Target, cyclomaltodextrin glucanotransferase from Bacillota (possibly a single domain): MVTFGRTQVATRFFVNNAYTNYGQSLYIVGNIAELGNWNPDKAVGCFFNNTASIANYPTWFYDISLPAGTRIEYKYIKKDAAGNVVWESGSNHVYTTVTNGTGTVVDTW

Starting binder, a 113-residue nanobody: DVQLVESGGGLVQPGGSLRLSCAASESYFGNAPMAWYRQGPGEQRELVAVIAGPSYTQYADSVKGRFTISRDNAKNMVYLLMSNLRPEDTAVYYCNRLNERPWGQGTQVTVSS

Modelled complex:
Amino acid sequence: MVTFGRTQVATRFFVNNAYTNYGQSLYIVGNIAELGNWNPDKAVGCFFNNTASIANYPTWFYDISLPAGTRIEYKYIKKDAAGNVVWESGSNHVYTTVTNGTGTVVDTW
Amino acid sequence: DVQLVESGGGLVQPGGSLRLSCAASESYFGNAPMAWYRQGPGEQRELVAVIAGPSYTQYADSVKGRFTISRDNAKNMVYLLMSNLRPEDTAVYYCNRLNERPWGQGTQVTVSS
């Protein structure tokens, strides 16, 4: 999907309590192209968990440029090198991106 | 709220096939993650299959190669095609949004000689 002229905003996602097994990493997948259109093979990540001033395991973060003022639905997933996917439990997260500036989202696994 | 209705169960011989259907009462499923679960007699509910996005599928090891999950967004339907059925596939089958509480009555599949 091409959206010429559509304003993009940076959004920082934090995920608390995301414990992984050896070889797993954290990703986000959701209902827009920038979030992989719900396809785990297109999920966005690998989230970071070792940046002392921002997030340390088991807290993870990732910055994503997303369309402004846009309602998104998403889940977090854990993926290993073999492509095995563990989906976050519960209902999909819902968030509306900011219209300008930068956004911050804080979720818990 | 959306209601999900399972159908298509029944009694089949080992080696037989069935197609289960999951109908939404109101809303379009889109590409959102949907799943089939089953619960056999005296057993815990287990995840059987997941469909997400345009083409992603995931299956329990016990059903790989025999079951196929699919969806038809124009009809608001998710399907589970079950082939080469075995007695251990006997269960009540449920559909739901992935990792949400199952609800509805499910559909009984019984595989018996």

The site spans target strand residues Glu73, Lys75, Val85 and Trp87 and two loop stretches, Asn37 to Asp41 and Glu88 to Asn92. At the start, the binder's CDR1 lies against target Trp38 and Trp87, CDR2 reaches from the first loop to Val85 and Trp87, and CDR3 runs from Trp87 along the second loop. Numbering is sequential along each chain and follows no antibody scheme.

All structures and binding effects here are computed, not measured. Each candidate makes one change to the template, meaning the best design so far.

## Candidate 1

The change p.Tyr28Phe removes the hydroxyl from a binder CDR1 residue with no lasting target contact. If it is introduced, binding is predicted to stay about the same. The phenylalanine also stays clear of the target, which probably explains the result. The template is unchanged.

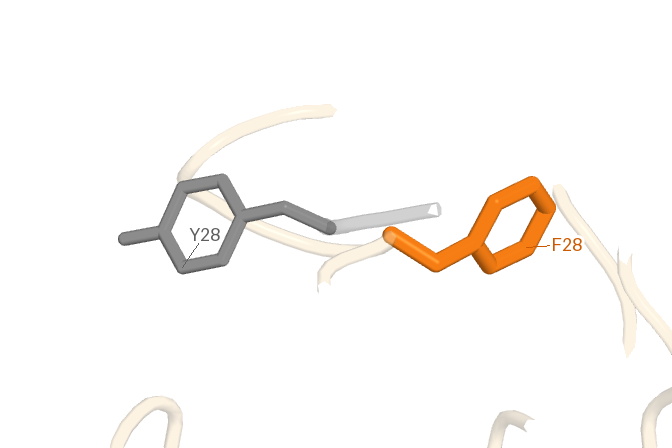
Close-up of p.Tyr28Phe, with the old side chain gray and the new one orange; target residues, blue in close-ups, are too distant to appear. Each close-up shows one of several predicted models, with close polar atoms joined by dashes; the discussion ignores those that don't recur across predictions.

## Candidate 2

In CDR2, p.Gly53Ile replaces a glycine whose backbone hydrogen-bonds to that of target Trp38. Predicted affinity decreases sharply, and the change is dropped. The variant has no reliable modelled placement. A branched side chain may crowd this close approach or resist a backbone shape that glycine allows.

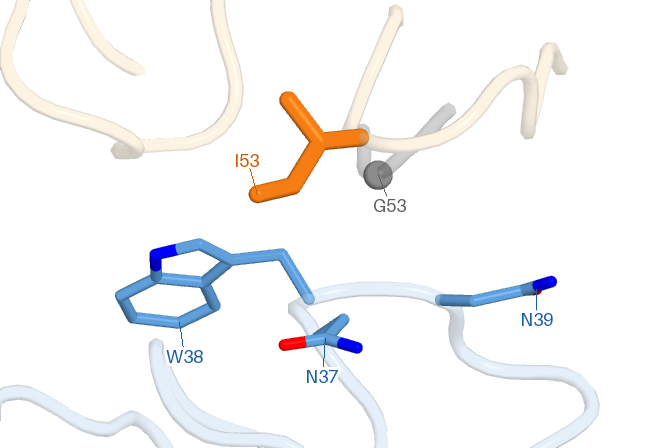
The p.Gly53Ile variant laid onto the template's pose, with target Asn37, Trp38 and Asn39.

## Candidate 3

The change p.Tyr56Phe alters a CDR2 ring that rests on target Pro40, Val85 and Trp87. The variant is expected to bind about as tightly as the template, which is kept. Phenylalanine meets the same residues, suggesting that the hydroxyl adds little.

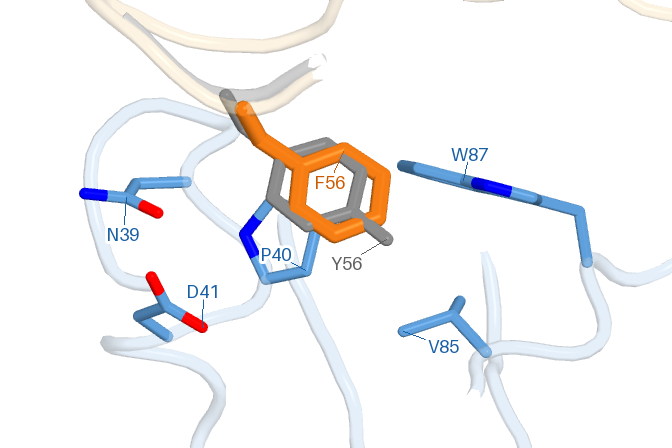
Close-up of p.Tyr56Phe with target Pro40, Val85 and Trp87.

## Candidate 4

In CDR3, p.Leu98Gly removes a side chain that lies against target Trp87. This is a large predicted loss for binding, so leucine stays. No dependable pose emerges, but glycine probably uncovers part of the tryptophan and loosens the binder loop.

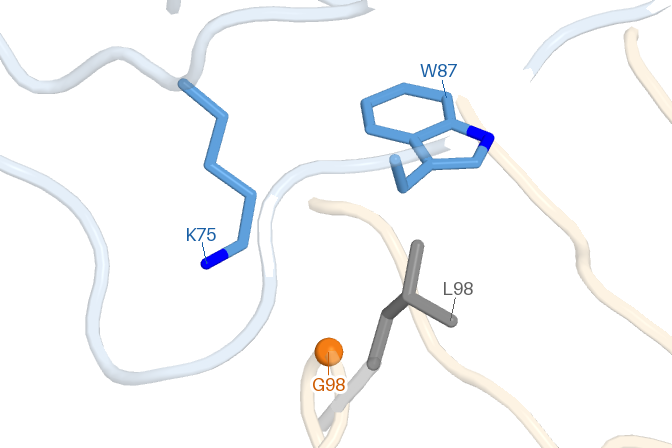
Close-up of p.Leu98Gly with target Lys75 and Trp87.

## Candidate 5

The change p.Ser55Thr adds a methyl group to a CDR2 residue without a consistent target contact. With it, computed binding stays about the same, and the template stands. Threonine only grazes target Asn39, apparently too lightly to matter.

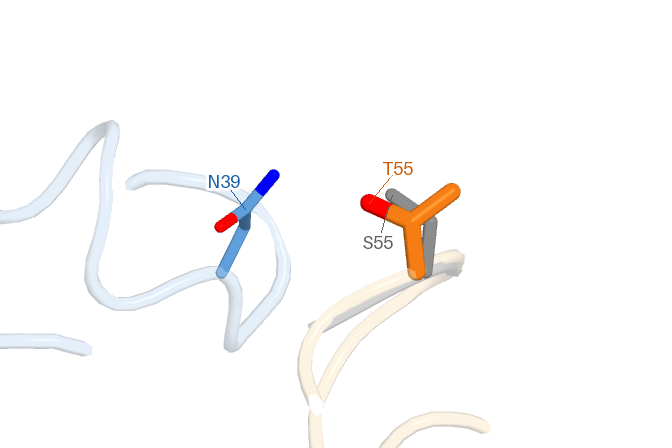
Close-up of p.Ser55Thr with target Asn39.

## Candidate 6

In CDR1, p.Pro33Met replaces a proline nestled against target Trp38 and Trp87. Modelled affinity falls far below the template's, and proline is retained. The variant's contacts are uncertain. Methionine is also nonpolar, so the loss may reflect a need for proline's compact, rigid ring.

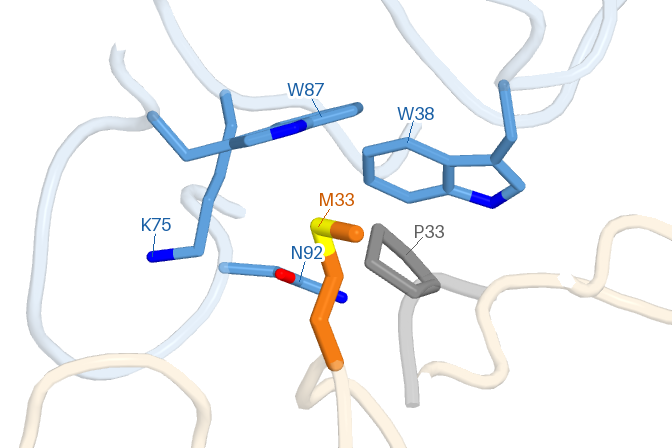
Close-up of p.Pro33Met with target Trp38, Lys75, Trp87 and Asn92.

## Candidate 7

The change p.Tyr56Leu puts an aliphatic side chain where the binder's ring meets target Pro40, Val85 and Trp87. The variant is predicted to bind far less tightly and is set aside. It cannot be placed with confidence. Since phenylalanine is tolerated, a flat aromatic face seems to matter more than hydrophobicity alone.

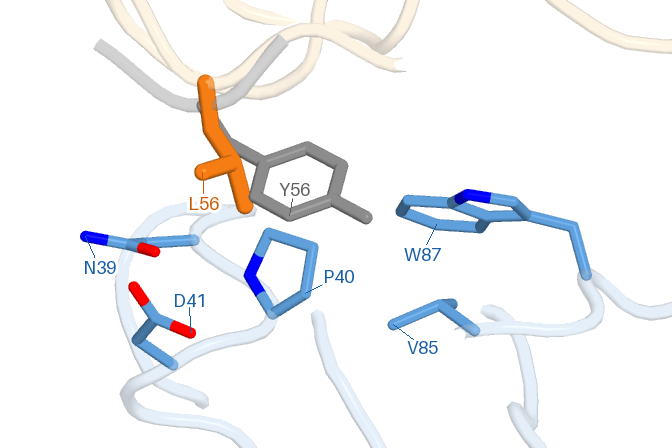
Close-up of p.Tyr56Leu with target Pro40, Val85 and Trp87.

## Candidate 8

In CDR3, p.Arg101Glu reverses the charge of a residue with no persistent target contact. The change is computed to be binding-neutral and is not adopted. Glutamate finds no partner either, so charge here probably has little bearing on the interface.

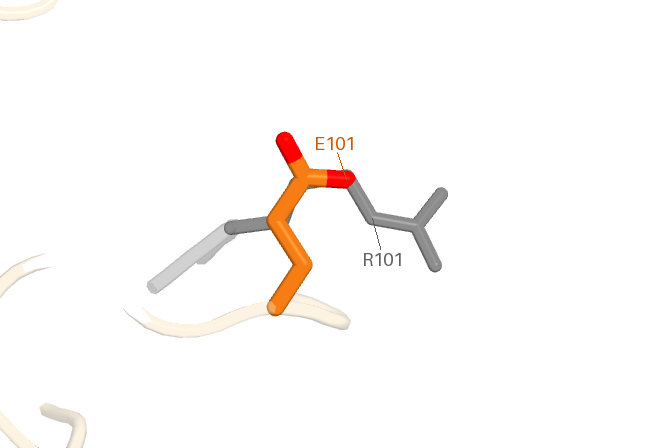
Close-up of p.Arg101Glu, with no target residue near enough to draw.

## Candidate 9

The change p.Asn99Gly removes a CDR3 side chain that hydrogen-bonds to the backbone of target Glu88. The asparagine also lies against target Ser89 and shares a backbone hydrogen bond with Gly90. If glycine is introduced, binding is predicted to improve, and this candidate becomes the template.

Binder Gly99 only brushes target Ser89 and Gly90, but its neighbour Leu98 gains a backbone-to-backbone hydrogen bond with Gly90. Glycine's flexibility may let the two loops settle together well enough to outweigh the lost contacts.

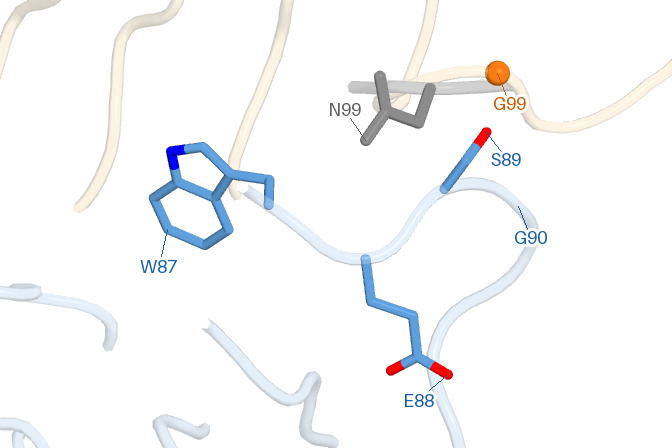
Close-up of p.Asn99Gly with target Trp87, Glu88, Ser89 and Gly90.

## Candidate 10

The change p.Tyr56Arg replaces the CDR2 ring, which now rests on target Pro40 and Trp87. Predicted affinity decreases steeply against the new template, so tyrosine stays. No trustworthy pose results. A flexible, positively charged chain is probably a poor substitute against these nonpolar surfaces.

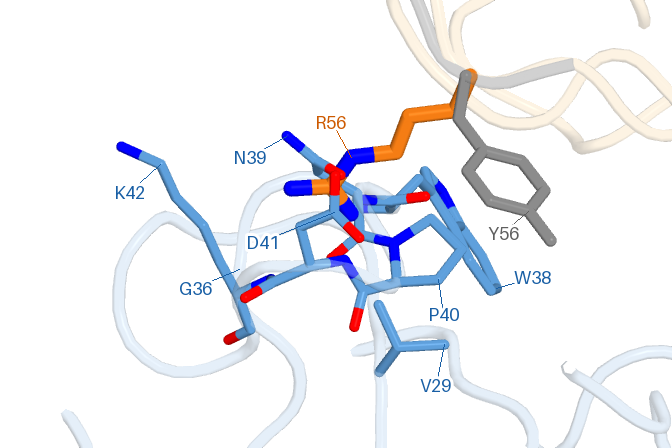
The p.Tyr56Arg variant laid onto the template's pose, with target residues including Trp38 to Lys42.

## Candidate 11

In CDR1, p.Pro33Glu puts an acid where proline contacts target Trp38 and Trp87. The variant is expected to bind much less tightly and is discarded. Its placement is unresolved, but burying a carboxylate against tryptophans would likely add to the cost of losing the proline ring.

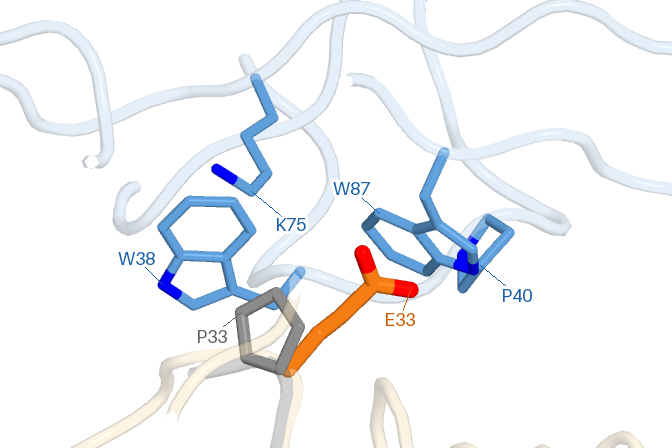
The p.Pro33Glu variant laid onto the template's pose, with target Trp38, Pro40, Lys75 and Trp87.

## Candidate 12

The change p.Pro33Leu swaps the same proline, beside target Trp38 and Trp87, for a branched hydrocarbon. It is a large loss for modelled binding, and the template stands. Again no pose is reliable. With methionine and glutamate also disfavored, proline's size and backbone constraint seem to be what counts.

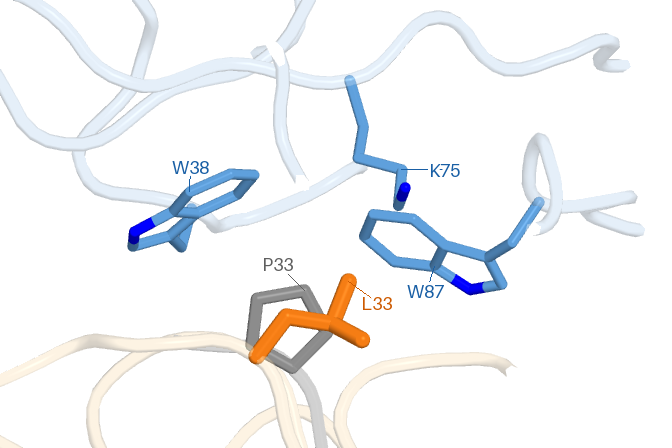
Close-up of p.Pro33Leu with target Trp38, Lys75 and Trp87.

## Candidate 13

In CDR2, p.Tyr56Glu places a negative charge where the ring touches target Pro40 and Trp87. If it is introduced, binding is predicted to weaken greatly, so it is left out. The new contacts cannot be assigned. Both charges fare badly here, which points to the missing ring as the shared cause.

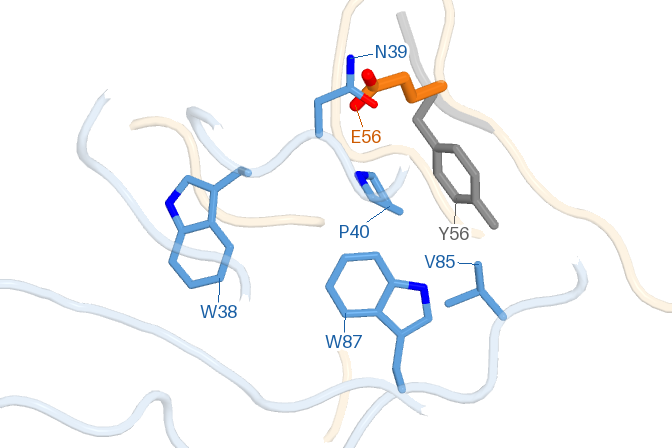
The p.Tyr56Glu variant laid onto the template's pose, with target Trp38, Pro40, Val85 and Trp87.

## Candidate 14

The change p.Ala32Asn adds an amide to a CDR1 residue that sits against target Trp38 in the current template. Computed affinity increases, and this candidate becomes the template, carrying p.Asn99Gly with it.

Binder Asn32 hydrogen-bonds to target Asn92. Meanwhile, target Trp38 loses its packing with binder Asn31 and its backbone bond with binder Gly53. Amides can both donate and accept hydrogen bonds, and the new pairing may more than repay those losses.

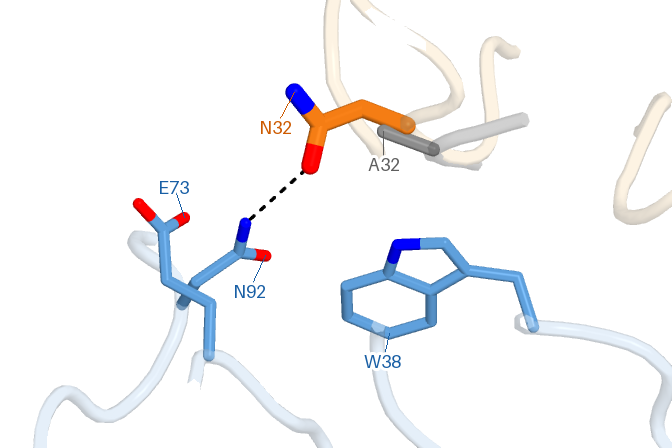
Close-up of p.Ala32Asn with target Trp38, Glu73 and Asn92.

## Candidate 15

The change p.Tyr28Phe returns on the updated template, where the CDR1 tyrosine still has no regular target partner. The variant is predicted to bind about as tightly and is not taken forward. Phenylalanine stays off the target. Binder Asn31 and Tyr56 regain packing on target Trp38 and Trp87 respectively, without evident benefit.

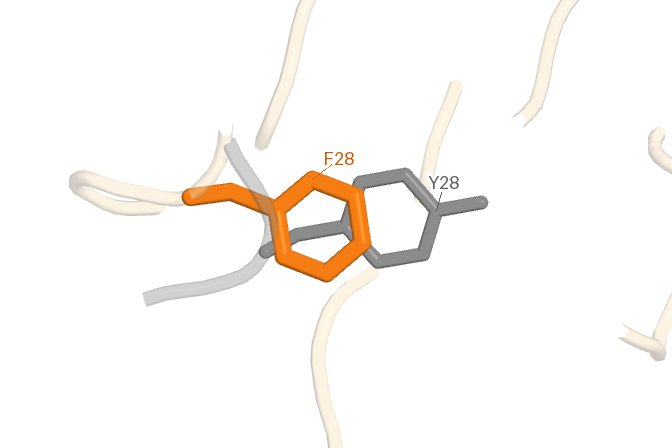
Close-up of p.Tyr28Phe, with no target residue within drawing range.

## Candidate 16

In CDR2, p.Pro54Glu replaces a proline that only skims target Asn37 and Asn39. This is a predicted gain for binding, and it joins the template. Glutamate makes no stable target contact, so the contacts do not explain the gain. Relaxing the loop or exposing a more polar group to water might contribute.

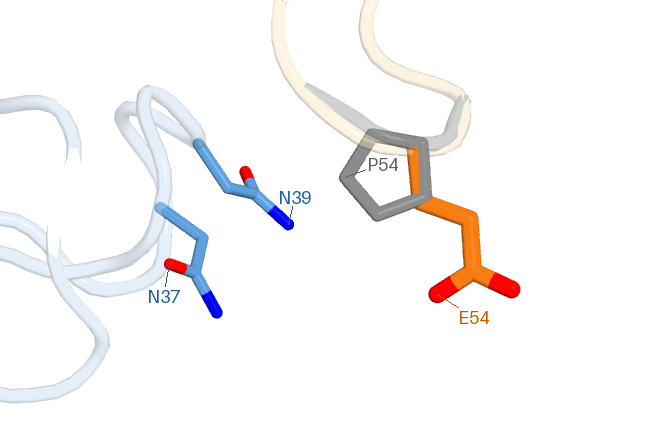
Close-up of p.Pro54Glu with target Asn37 and Asn39.

## Candidate 17

The change p.Leu98Pro alters a CDR3 residue that now packs against target Lys75 and Trp87 and hydrogen-bonds through its backbone to Ser89 and Gly90. With proline introduced, binding is expected to weaken, and leucine is kept.

Proline retains only the Trp87 contact. Binder Gly99 picks up a backbone bond with target Gly90 and binder Tyr56 meets target Asp41, while binder Ala52 leaves Trp87. As with glycine, losing leucine's reach probably hurts, and proline also lacks a backbone NH to donate.

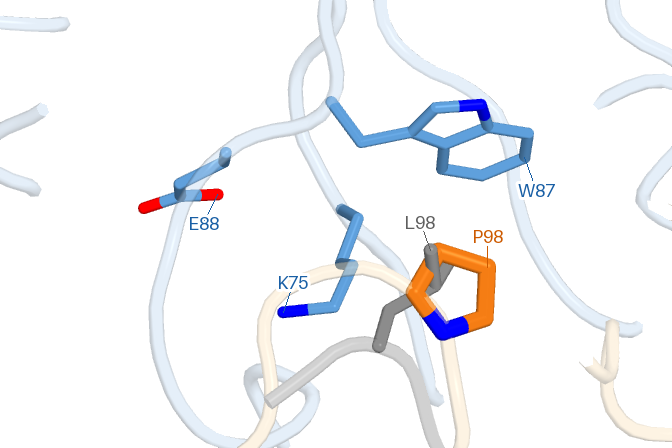
Close-up of p.Leu98Pro with target Lys75, Trp87 and Glu88.

## Candidate 18

In CDR2, p.Gln58Leu replaces an amide that hydrogen-bonds to target Trp87 and the backbone of Val85. Predicted affinity decreases greatly, so glutamine remains. Leucine makes only glancing contact with those residues, although binder Tyr56 regains packing on Trp87. The likely cause is that a hydrocarbon side chain cannot replace the hydrogen bonds.

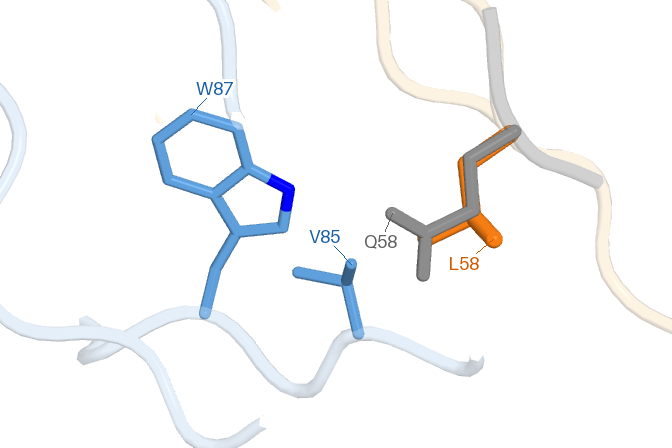
Close-up of p.Gln58Leu with target Val85 and Trp87.

## Candidate 19

The change p.Tyr56Pro replaces the CDR2 tyrosine, which in this template rests on target Pro40. The variant is modelled to bind far less tightly and is dropped. It has no well-defined pose. Proline lacks the aromatic face this position appears to need and may also distort the loop.

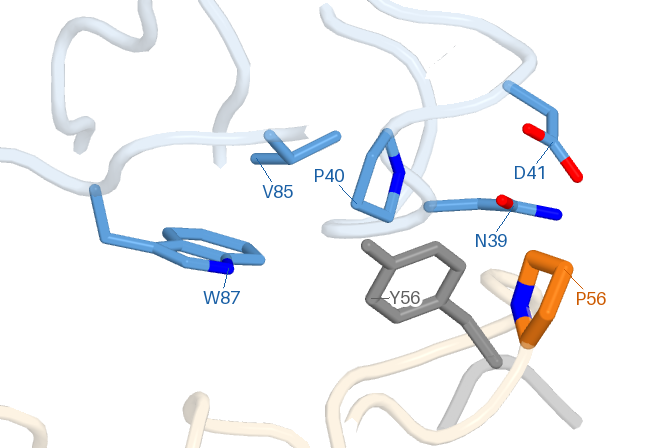
The p.Tyr56Pro variant laid onto the template's pose, with target Pro40, Asp41, Val85 and Trp87.

## The resulting design

The best design combines p.Ala32Asn, p.Pro54Glu and p.Asn99Gly. It is predicted to bind far better than the starting nanobody, and its interface is modelled with confidence.

Final binder: DVQLVESGGGLVQPGGSLRLSCAASESYFGNNPMAWYRQGPGEQRELVAVIAGESYTQYADSVKGRFTISRDNAKNMVYLLMSNLRPEDTAVYYCNRLGERPWGQGTQVTVSS

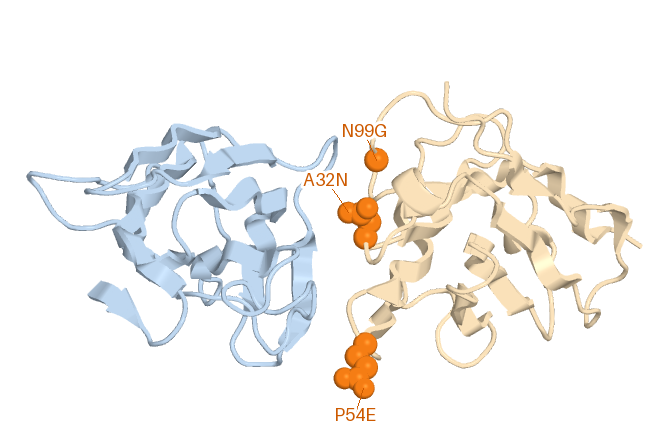
The whole final complex, with the target pale blue, the binder pale orange and side chains that differ from the start as orange spheres.

## What this target wants from a binder

The predictions favor close nonpolar cover of target Trp87, supplied by binder Pro33, Val50, Ala52 and Leu98, although Val50 and Ala52 are never varied. Position 33 prefers proline, which also meets target Trp38. Position 98 prefers leucine, which reaches target Lys75 while its backbone bonds to Ser89 and Gly90. Position 56, against target Pro40, calls for an aromatic ring, either tyrosine or phenylalanine.

Around this core, the predictions favor amides with hydrogen-bond partners: binder Gln58 with target Val85 and Trp87, and binder Asn32 with target Asn92. Glycine at binder position 99 and glutamate at 54 also help, perhaps indirectly, while the changes tried at 28, 55 and 101 make little difference.

On these predictions, the things to avoid in the binder are a bulky residue in place of Gly53, longer side chains in place of Pro33, non-aromatic residues at 56, glycine or proline at 98, and a nonpolar replacement for Gln58.